# Fitting a nanobody to SarZ

The starting design is a nanobody set against SarZ, an HTH-type transcriptional regulator from Clostridiaceae.

Target sequence: MEKHDIGKTLFTIHRYFRLFLNYKLKNYELSSAEFLVLLVMIKKDGLSQESINKGLQFDKGFLAKVAKSLENKGYIIRKINQEDRRAYRLFLTDKAKTFIPEIFKILNEWDDTILEGMTKKEMEILNNALDKMLKRVVIKYKKAKEEL

Starting nanobody: QVQLVETGGGLVQTGGSLRLSCKASGRTDDIYSMGWFRQAPGKERDFVAKIWESGGIKTYADSVKGRFTISRDNASNMVYLLMNNLKPEDTAVYYCAASELPFGSASSTAGYDYWGQGTQVTVSS

Predicted complex (target, then binder):
């Protein structure tokens, strides 16, 4: 596969993931962006918006809008960090925690779709390659930001 | 910035049990997950188990599923690996690892930012 095709393939897979999420989330009145924020928070609660965004790389204003929407919908609450009053920490509500099994059901349906027919060996190779690519991108952006 | 220290390794007979502990110290606020890897002589580090900071999401390698249990105590910043029904093939140096990322494969070392020094587990026949 040519290097240019790798980028286009990843972009296209992501576009279909967004369409899948929009379809699955219609009945829950959640956007795909809101779903992704919840997905980060179910792994670690009480994060700042900056920490949530490390993995999402949304525009800061957009992330703030998404967080506010989730708060208005009763999925999260925000608390002022007493040690750093410039930062809020975001916590899942019981409503959000009740939604967690559905989050995994949605993700499992996507995974079952895109991984159908792959062997265990193919999955191992794929996982290793994706993790290497991810680490290289994360390291490159971290170094570039530090040089500014 | 984050230091990981493993304890609890040792020598145990086949069929026995052992509990490993990993204490995280330093700037742990940004840690999303912690896990265990192991390295047998002459082999690469292999994934064993991973737990997210929330404590409710756990992943296990197929070779240990049903025998090993990962757990954590957030108040003490401790992660545990309870290893039951140990076999000689479980003999390895066990490493604690931690990740600042909310994504990535559980099974790849590339997804982990911090590593402990390792603790030896030896399972005799």
């Amino acid at each position: 596969m040519e290097k240019h095709d790798i980028g286009k393939t990843l972009f296209t897979i992501h576009r279909y993931f967004r369409l899948f999420l929009n379809y699955k989330l219609k009945n829950y009145e959640l956007s795909s962006a809101e779903f992704l924020v919840l997905l980060v928070m179910i792994k670690k609660d009480g994060l700042s918006q900056e920490s949530i965004n490390k993995g999402l790389q949304f525009d800061k204003g957009f992330l703030a809008k998404v967080a506010k929407s989730l708060e208005n919908k009763g999925y999260i609450i925000r608390k002022i960090n007493q040690e750093d009053r410039r930062a809020y920490r975001l916590f899942l509500t019981d409503k959000a925690k009740t939604f967690i099994p559905e989050i995994f059901k949605i993700l499992n349906e996507w995974d079952d779709t895109i991984l159908e027919g792959m062997t265990k060996k193919e999955m191992e190779i794929l996982n290793n390659a994706l993790d290497k690519m991810l680490k290289r991108v994360v390291i490159k952006y971290k170094k570039a930001k530090e040089e500014l | 910035q984050v230091q990981l220290v493993e304890t609890g390794g040792g020598l145990v007979q086949t069929g026995g049990s052992l509990r490993l502990s990993c204490k995280a110290s330093g700037r742990t606020d940004d840690i999303y997950s912690m896990g265990w890897f192991r390295q047998a002589p002459g082999k690469e580090r292999d994934f064993v188990a991973k737990i997210w900071e929330s404590g409710g999401i756990k992943t296990y390698a197929d070779s240990v599923k049903g025998r090993f249990t990962i757990s954590r105590d957030n108040a003490s910043n401790m992660v545990y690996l309870l290893m039951n029904n140990l076999k000689p093939e479980d003999t390895a140096v066990y490493y604690c690892a931690a990740s600042e990322l909310p994504f990535g494969s559980a099974s790849s070392t590339a997804g982990y930012d911090y590593w402990g020094q390792g603790t030896q587990v030896t399972v005799s026949s």

Residues are numbered sequentially along each chain, not by an antibody scheme. The nanobody's CDR1 and CDR2 loops gather around target Lys43 and Lys44, CDR3 reaches the helix bearing target Asp131, Leu134 and Lys135, and framework Asp62 forms a salt bridge with target Lys120.

Every structure and binding effect here is calculated, not measured. Each step edits the template, the best nanobody so far.

## Around target Lys44 and Lys135

Step 1. What do E53Q in CDR2 and A110K in CDR3 do together?

Result: Predicted binding is reduced. Gln53 still touches target Lys44 but loses the backbone hydrogen bond Glu53 makes with target Lys43. Ala110 rests on target Asp131 and Lys135, whereas Lys110 brings a positive charge close to target Lys132. Repulsion and the lost bond may both contribute.

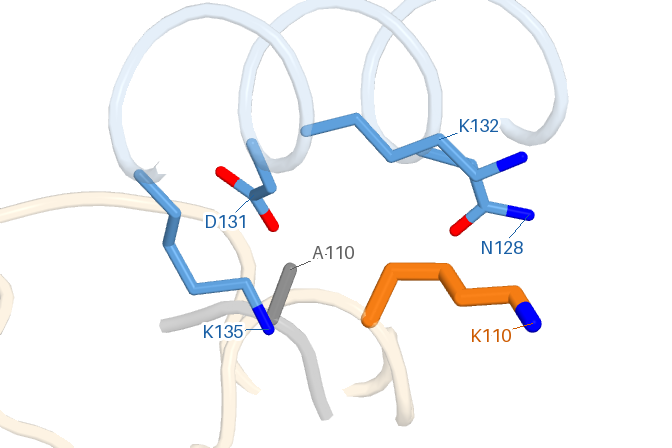
A110K, with the old side chain in gray, the new one in orange, and target Asn128, Asp131, Lys132 and Lys135 in blue. Dashes in these pictures mark polar contacts in a single prediction; the description keeps to bonds found in a majority of the models.

Step 2. How does Y32W, a larger ring in CDR1, fare?

Result: The model finds the design more likely to bind. Tyr32 lies against target Val40, Lys44 and Leu47 and hydrogen-bonds to the backbone of target Ser51. Trp32 gives up that bond, keeps the packing and adds target Lys43. Its broader ring probably covers these nonpolar side chains and lysine stems better. Y32W enters the template.

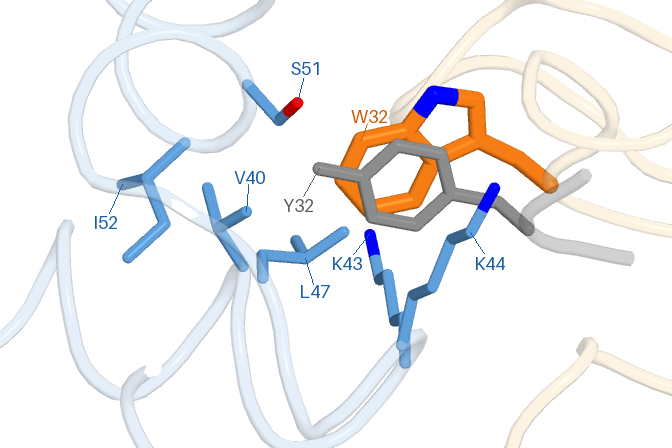
Y32W among target Val40, Lys43, Lys44, Leu47 and Ser51.

Step 3. What follows when D29T removes a charge from CDR1?

Result: Predicted binding is essentially unchanged, and the template stays. Both Asp29 and Thr29 hydrogen-bond to target Lys44 through their backbone, which may be why the side chain matters little.

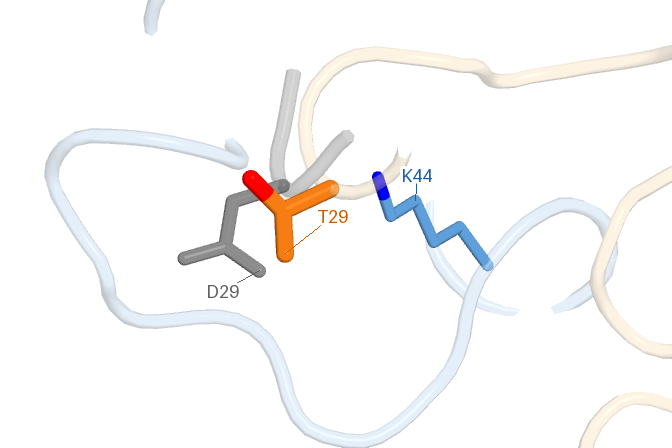
D29T beside target Lys44.

## CDR2 and the flanks of CDR3

Step 4. How do E100L and Y112V, on either side of CDR3, compare with the template?

Result: The design is about level by the score, so neither edit is kept. Glu100 has a salt bridge to target Lys142, while Leu100 finds no lasting partner. Tyr112 only grazes target Lys135, but Val112 hydrogen-bonds to it through the backbone. The changes may cancel, or both may be minor.

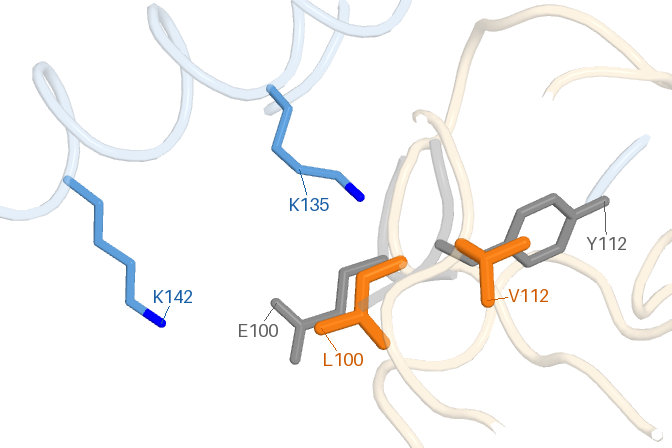
Y112V and E100L with target Lys135 and Lys142.

Step 5. What comes of pairing E53M in CDR2 with G111L in CDR3?

Result: The pair is inferior by the score. Met53 retains the contacts of Glu53, and Leu111 settles on target Asp131 and Lys135, which glycine hardly reaches. Elsewhere, nanobody Leu101 leaves target Leu134 and Lys135. That shift, or the loss of negative charge near the target's lysines, could be responsible.

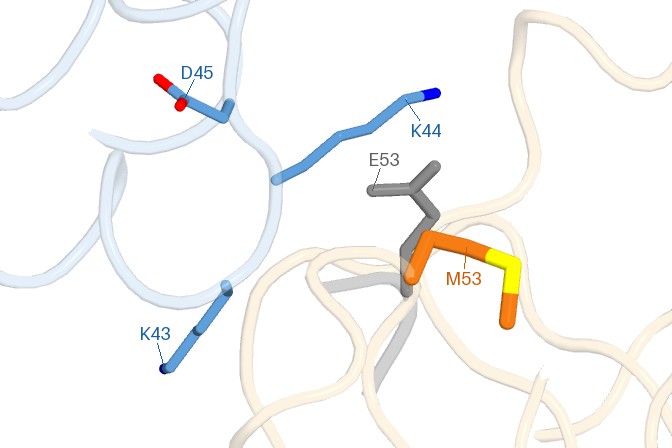
E53M near target Lys43, Lys44 and Asp45.

Step 6. And if E53N comes with S108P in CDR3?

Result: By the model, this design is less likely to bind. Asn53 preserves the contacts of Glu53, though not its charge. Ser108 hydrogen-bonds to target Asn128 and touches target Asp131, whereas Pro108 holds neither. Proline may reshape the loop, but its effect cannot be separated from that of E53N.

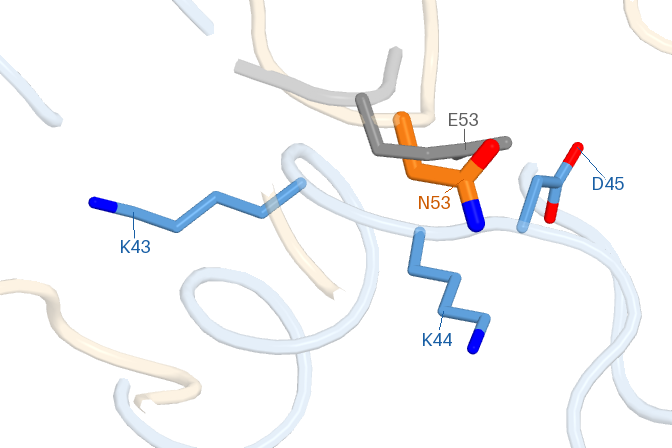
E53N near target Lys43, Lys44 and Asp45.

## CDR3 along the target helix

Step 7. What happens with M34T in CDR1 and L101Y in CDR3?

Result: Predicted binding is improved, and both edits join the template. Neither Met34 nor Thr34 has a steady hold on the target. Position 101 trades target Leu134 and Lys135 for target Lys54 and Val138, while nanobody Phe103 takes up Leu134. The larger ring may seat CDR3 better, although Thr34 could act indirectly.

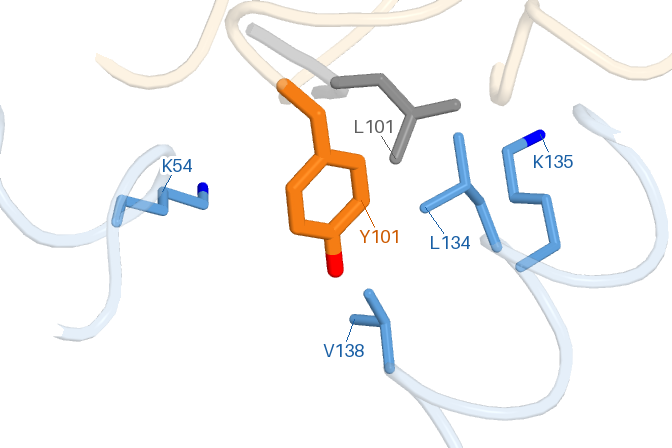
L101Y with target Lys54, Leu134, Lys135 and Val138.

Step 8. What does S108D do alone in CDR3?

Result: Predicted binding is sharply reduced. Ser108 hydrogen-bonds to target Asn128 and Asp131 in this template. Asp108 loses those bonds and sets its negative charge beside Asp131, so repulsion is a likely cause. Even a lysine-rich site can have an acidic spot.

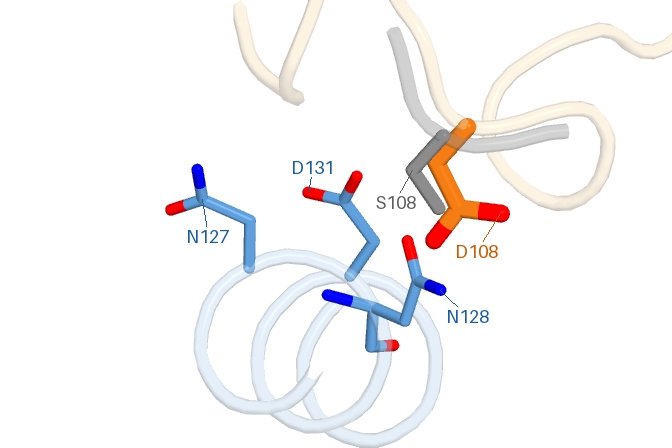
S108D facing target Asn127, Asn128 and Asp131.

Step 9. How does CDR3 respond to Y101D with G104K?

Result: The design is far less likely to bind, by the model. Asp101 gives up the tyrosine's contacts with target Lys54 and Val138 and lies against target Leu134, a greasy neighbor for a charge. Lys104, like the glycine before it, barely meets the target. The lost ring may be costly, but so may the lost flexibility of glycine.

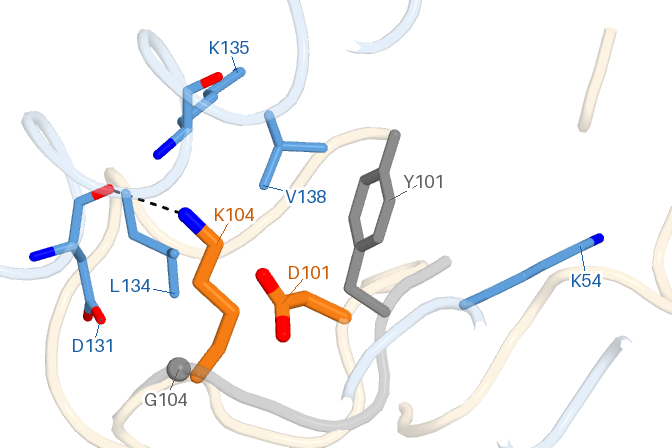
Y101D and G104K with target Lys54, Asp131, Leu134, Lys135 and Val138.

## The surfaces under CDR2 and CDR3

Step 10. What if two glycines become leucines, G56L in CDR2 and G111L in CDR3?

Result: This design is superior by the score and becomes the template. Nanobody Leu56 reaches target Ile100, where glycine offers no contact, and Leu111 again covers target Asp131 and Lys135. The added packing seems to outweigh the contacts CDR3 loses with target Lys54. Since G111L also appears in step 5, suspicion there shifts toward E53M, though the templates differ.

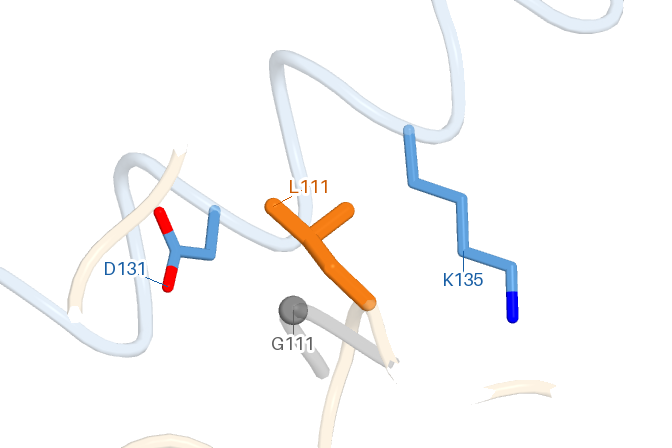
G111L against target Asp131 and Lys135.

Step 11. What is the effect of L56V in CDR2 with G104Q in CDR3?

Result: Predicted binding is reduced. Val56 touches target Ile100 just as leucine does, and Gln104, like glycine, only brushes target Asp131. The contacts do not explain the decline.

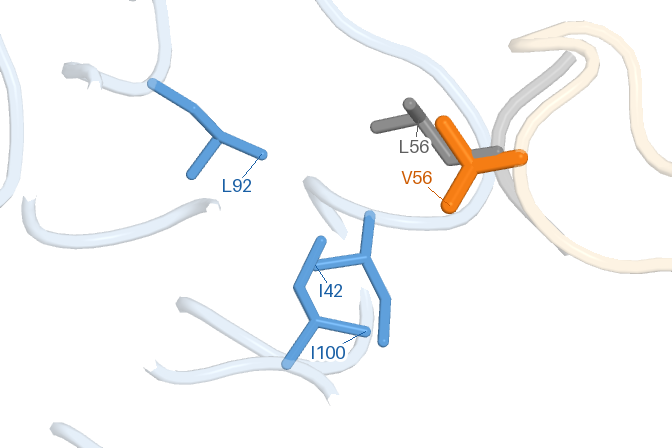
L56V near target Ile42, Leu92 and Ile100.

Step 12. How do two positive charges in CDR3, F103K and S108R, fare?

Result: The model rates the design less likely to bind. Arg108 replaces serine's hydrogen bond to target Asn128 with one to the backbone of target Asn127, and gains a salt bridge with target Asp131. However, Lys103 nearly loses the hold Phe103 has on target Leu134, and nanobody Ser105 and Ala110 shed contacts. The new bridge evidently does not make up for the other changes.

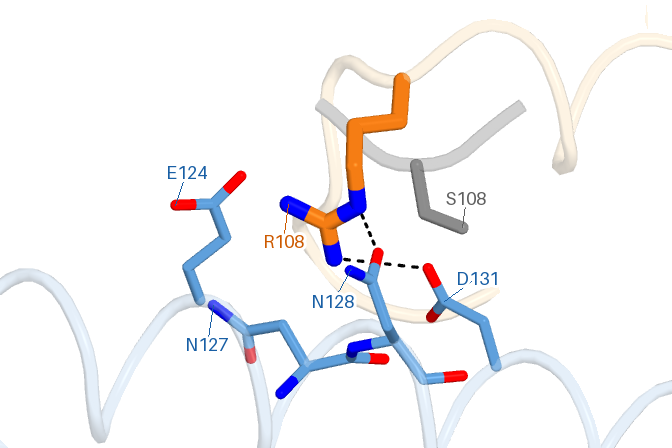
S108R with target Glu124, Asn127, Asn128 and Asp131.

Step 13. What does S105N in CDR3 change?

Result: Predicted binding holds about steady, and the template keeps serine. Asn105 repeats serine's contact with target Asn127 and its hydrogen bonds to target Asp131, adding some packing on the latter. Either small polar residue appears to serve.

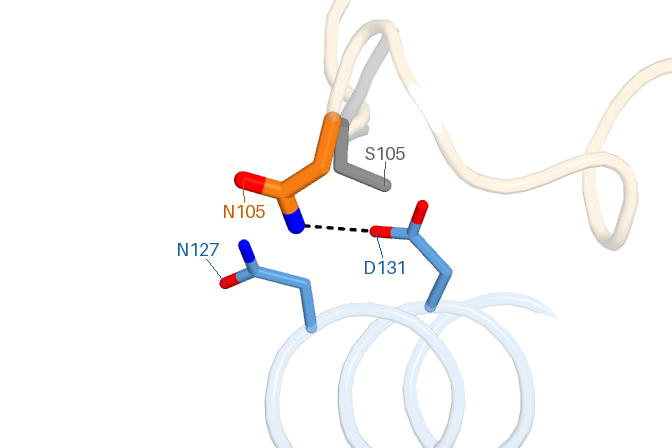
S105N beside target Asn127 and Asp131.

Step 14. What about two smaller residues in CDR3, F103L and S108G?

Result: The design is comparable by the score, and the template stands. Leu103 covers target Leu134 as phenylalanine does, suggesting that nonpolar character matters more than the ring. Gly108 drops serine's hydrogen bond to target Asn128, so that bond looks dispensable.

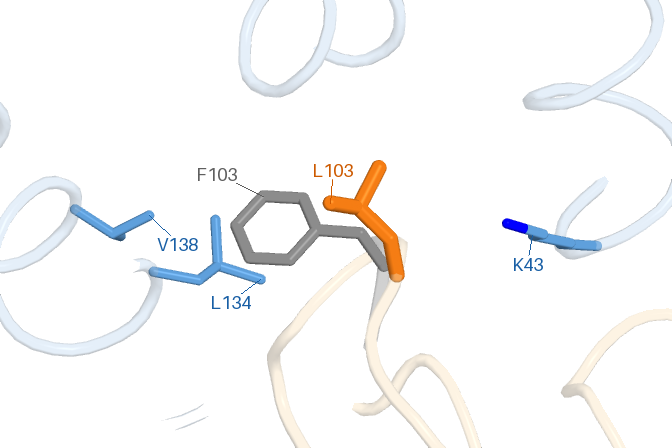
F103L with target Lys43, Leu134 and Val138.

Step 15. What happens when W52L and E53V alter neighbors in CDR2?

Result: Predicted binding is greatly reduced. Leu52 keeps tryptophan's contact with target Lys43 and adds target Ile42. Val53 still touches target Lys44 but lacks the backbone hydrogen bond of Glu53 to Lys43, and nanobody Ser54 no longer rests on that lysine. The CDR2 anchor seems loosened, by either edit or both.

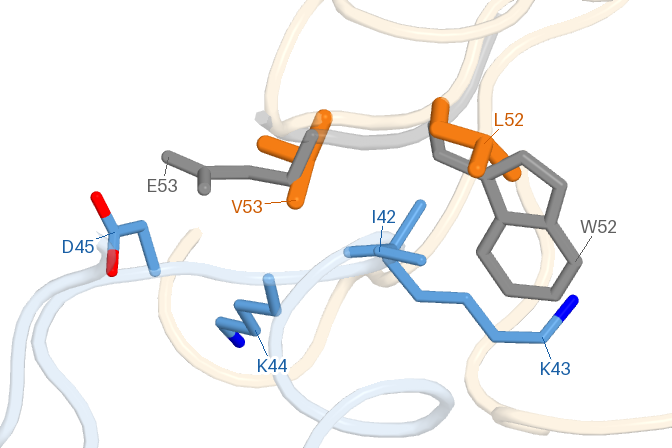
E53V and W52L with target Ile42, Lys43, Lys44 and Asp45.

## The whole interface

The best design is the template from step 10, carrying Y32W, M34T, G56L, L101Y and G111L. It is far superior to the start by the score, and its interface is predicted with confidence.

Final nanobody: QVQLVETGGGLVQTGGSLRLSCKASGRTDDIWSTGWFRQAPGKERDFVAKIWESGLIKTYADSVKGRFTISRDNASNMVYLLMNNLKPEDTAVYYCAASEYPFGSASSTALYDYWGQGTQVTVSS

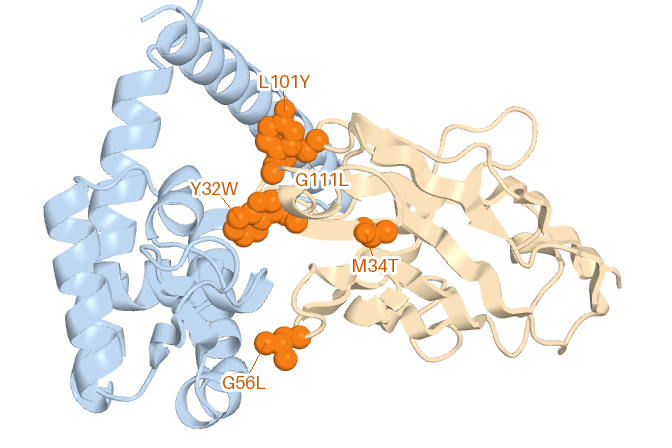
The final complex, with the target in pale blue, the nanobody in pale orange and the side chains that differ from the start as orange spheres.

Around target Lys43 and Lys44, the predictions favor a broad aromatic at nanobody position 32, along with backbone hydrogen bonds from CDR1 and CDR2. Trp52 and Glu53 are best kept: every design that replaces Glu53 fares worse, though always with a second edit. Nearby, nonpolar residues at nanobody positions 56 and 57 cover target Ile100, Ile42 and Phe104.

Along the helix from target Asn127 to Val138, the predictions favor tyrosine at nanobody position 101, phenylalanine or leucine at 103, and leucine at 111, with small uncharged residues at 105 and 108. The clearest thing to avoid is a negative charge at 108, beside target Asp131. On the weaker evidence of paired edits, it also seems prudent to avoid charges at 101 and 103, lysine at 110 and any replacement of Gly104.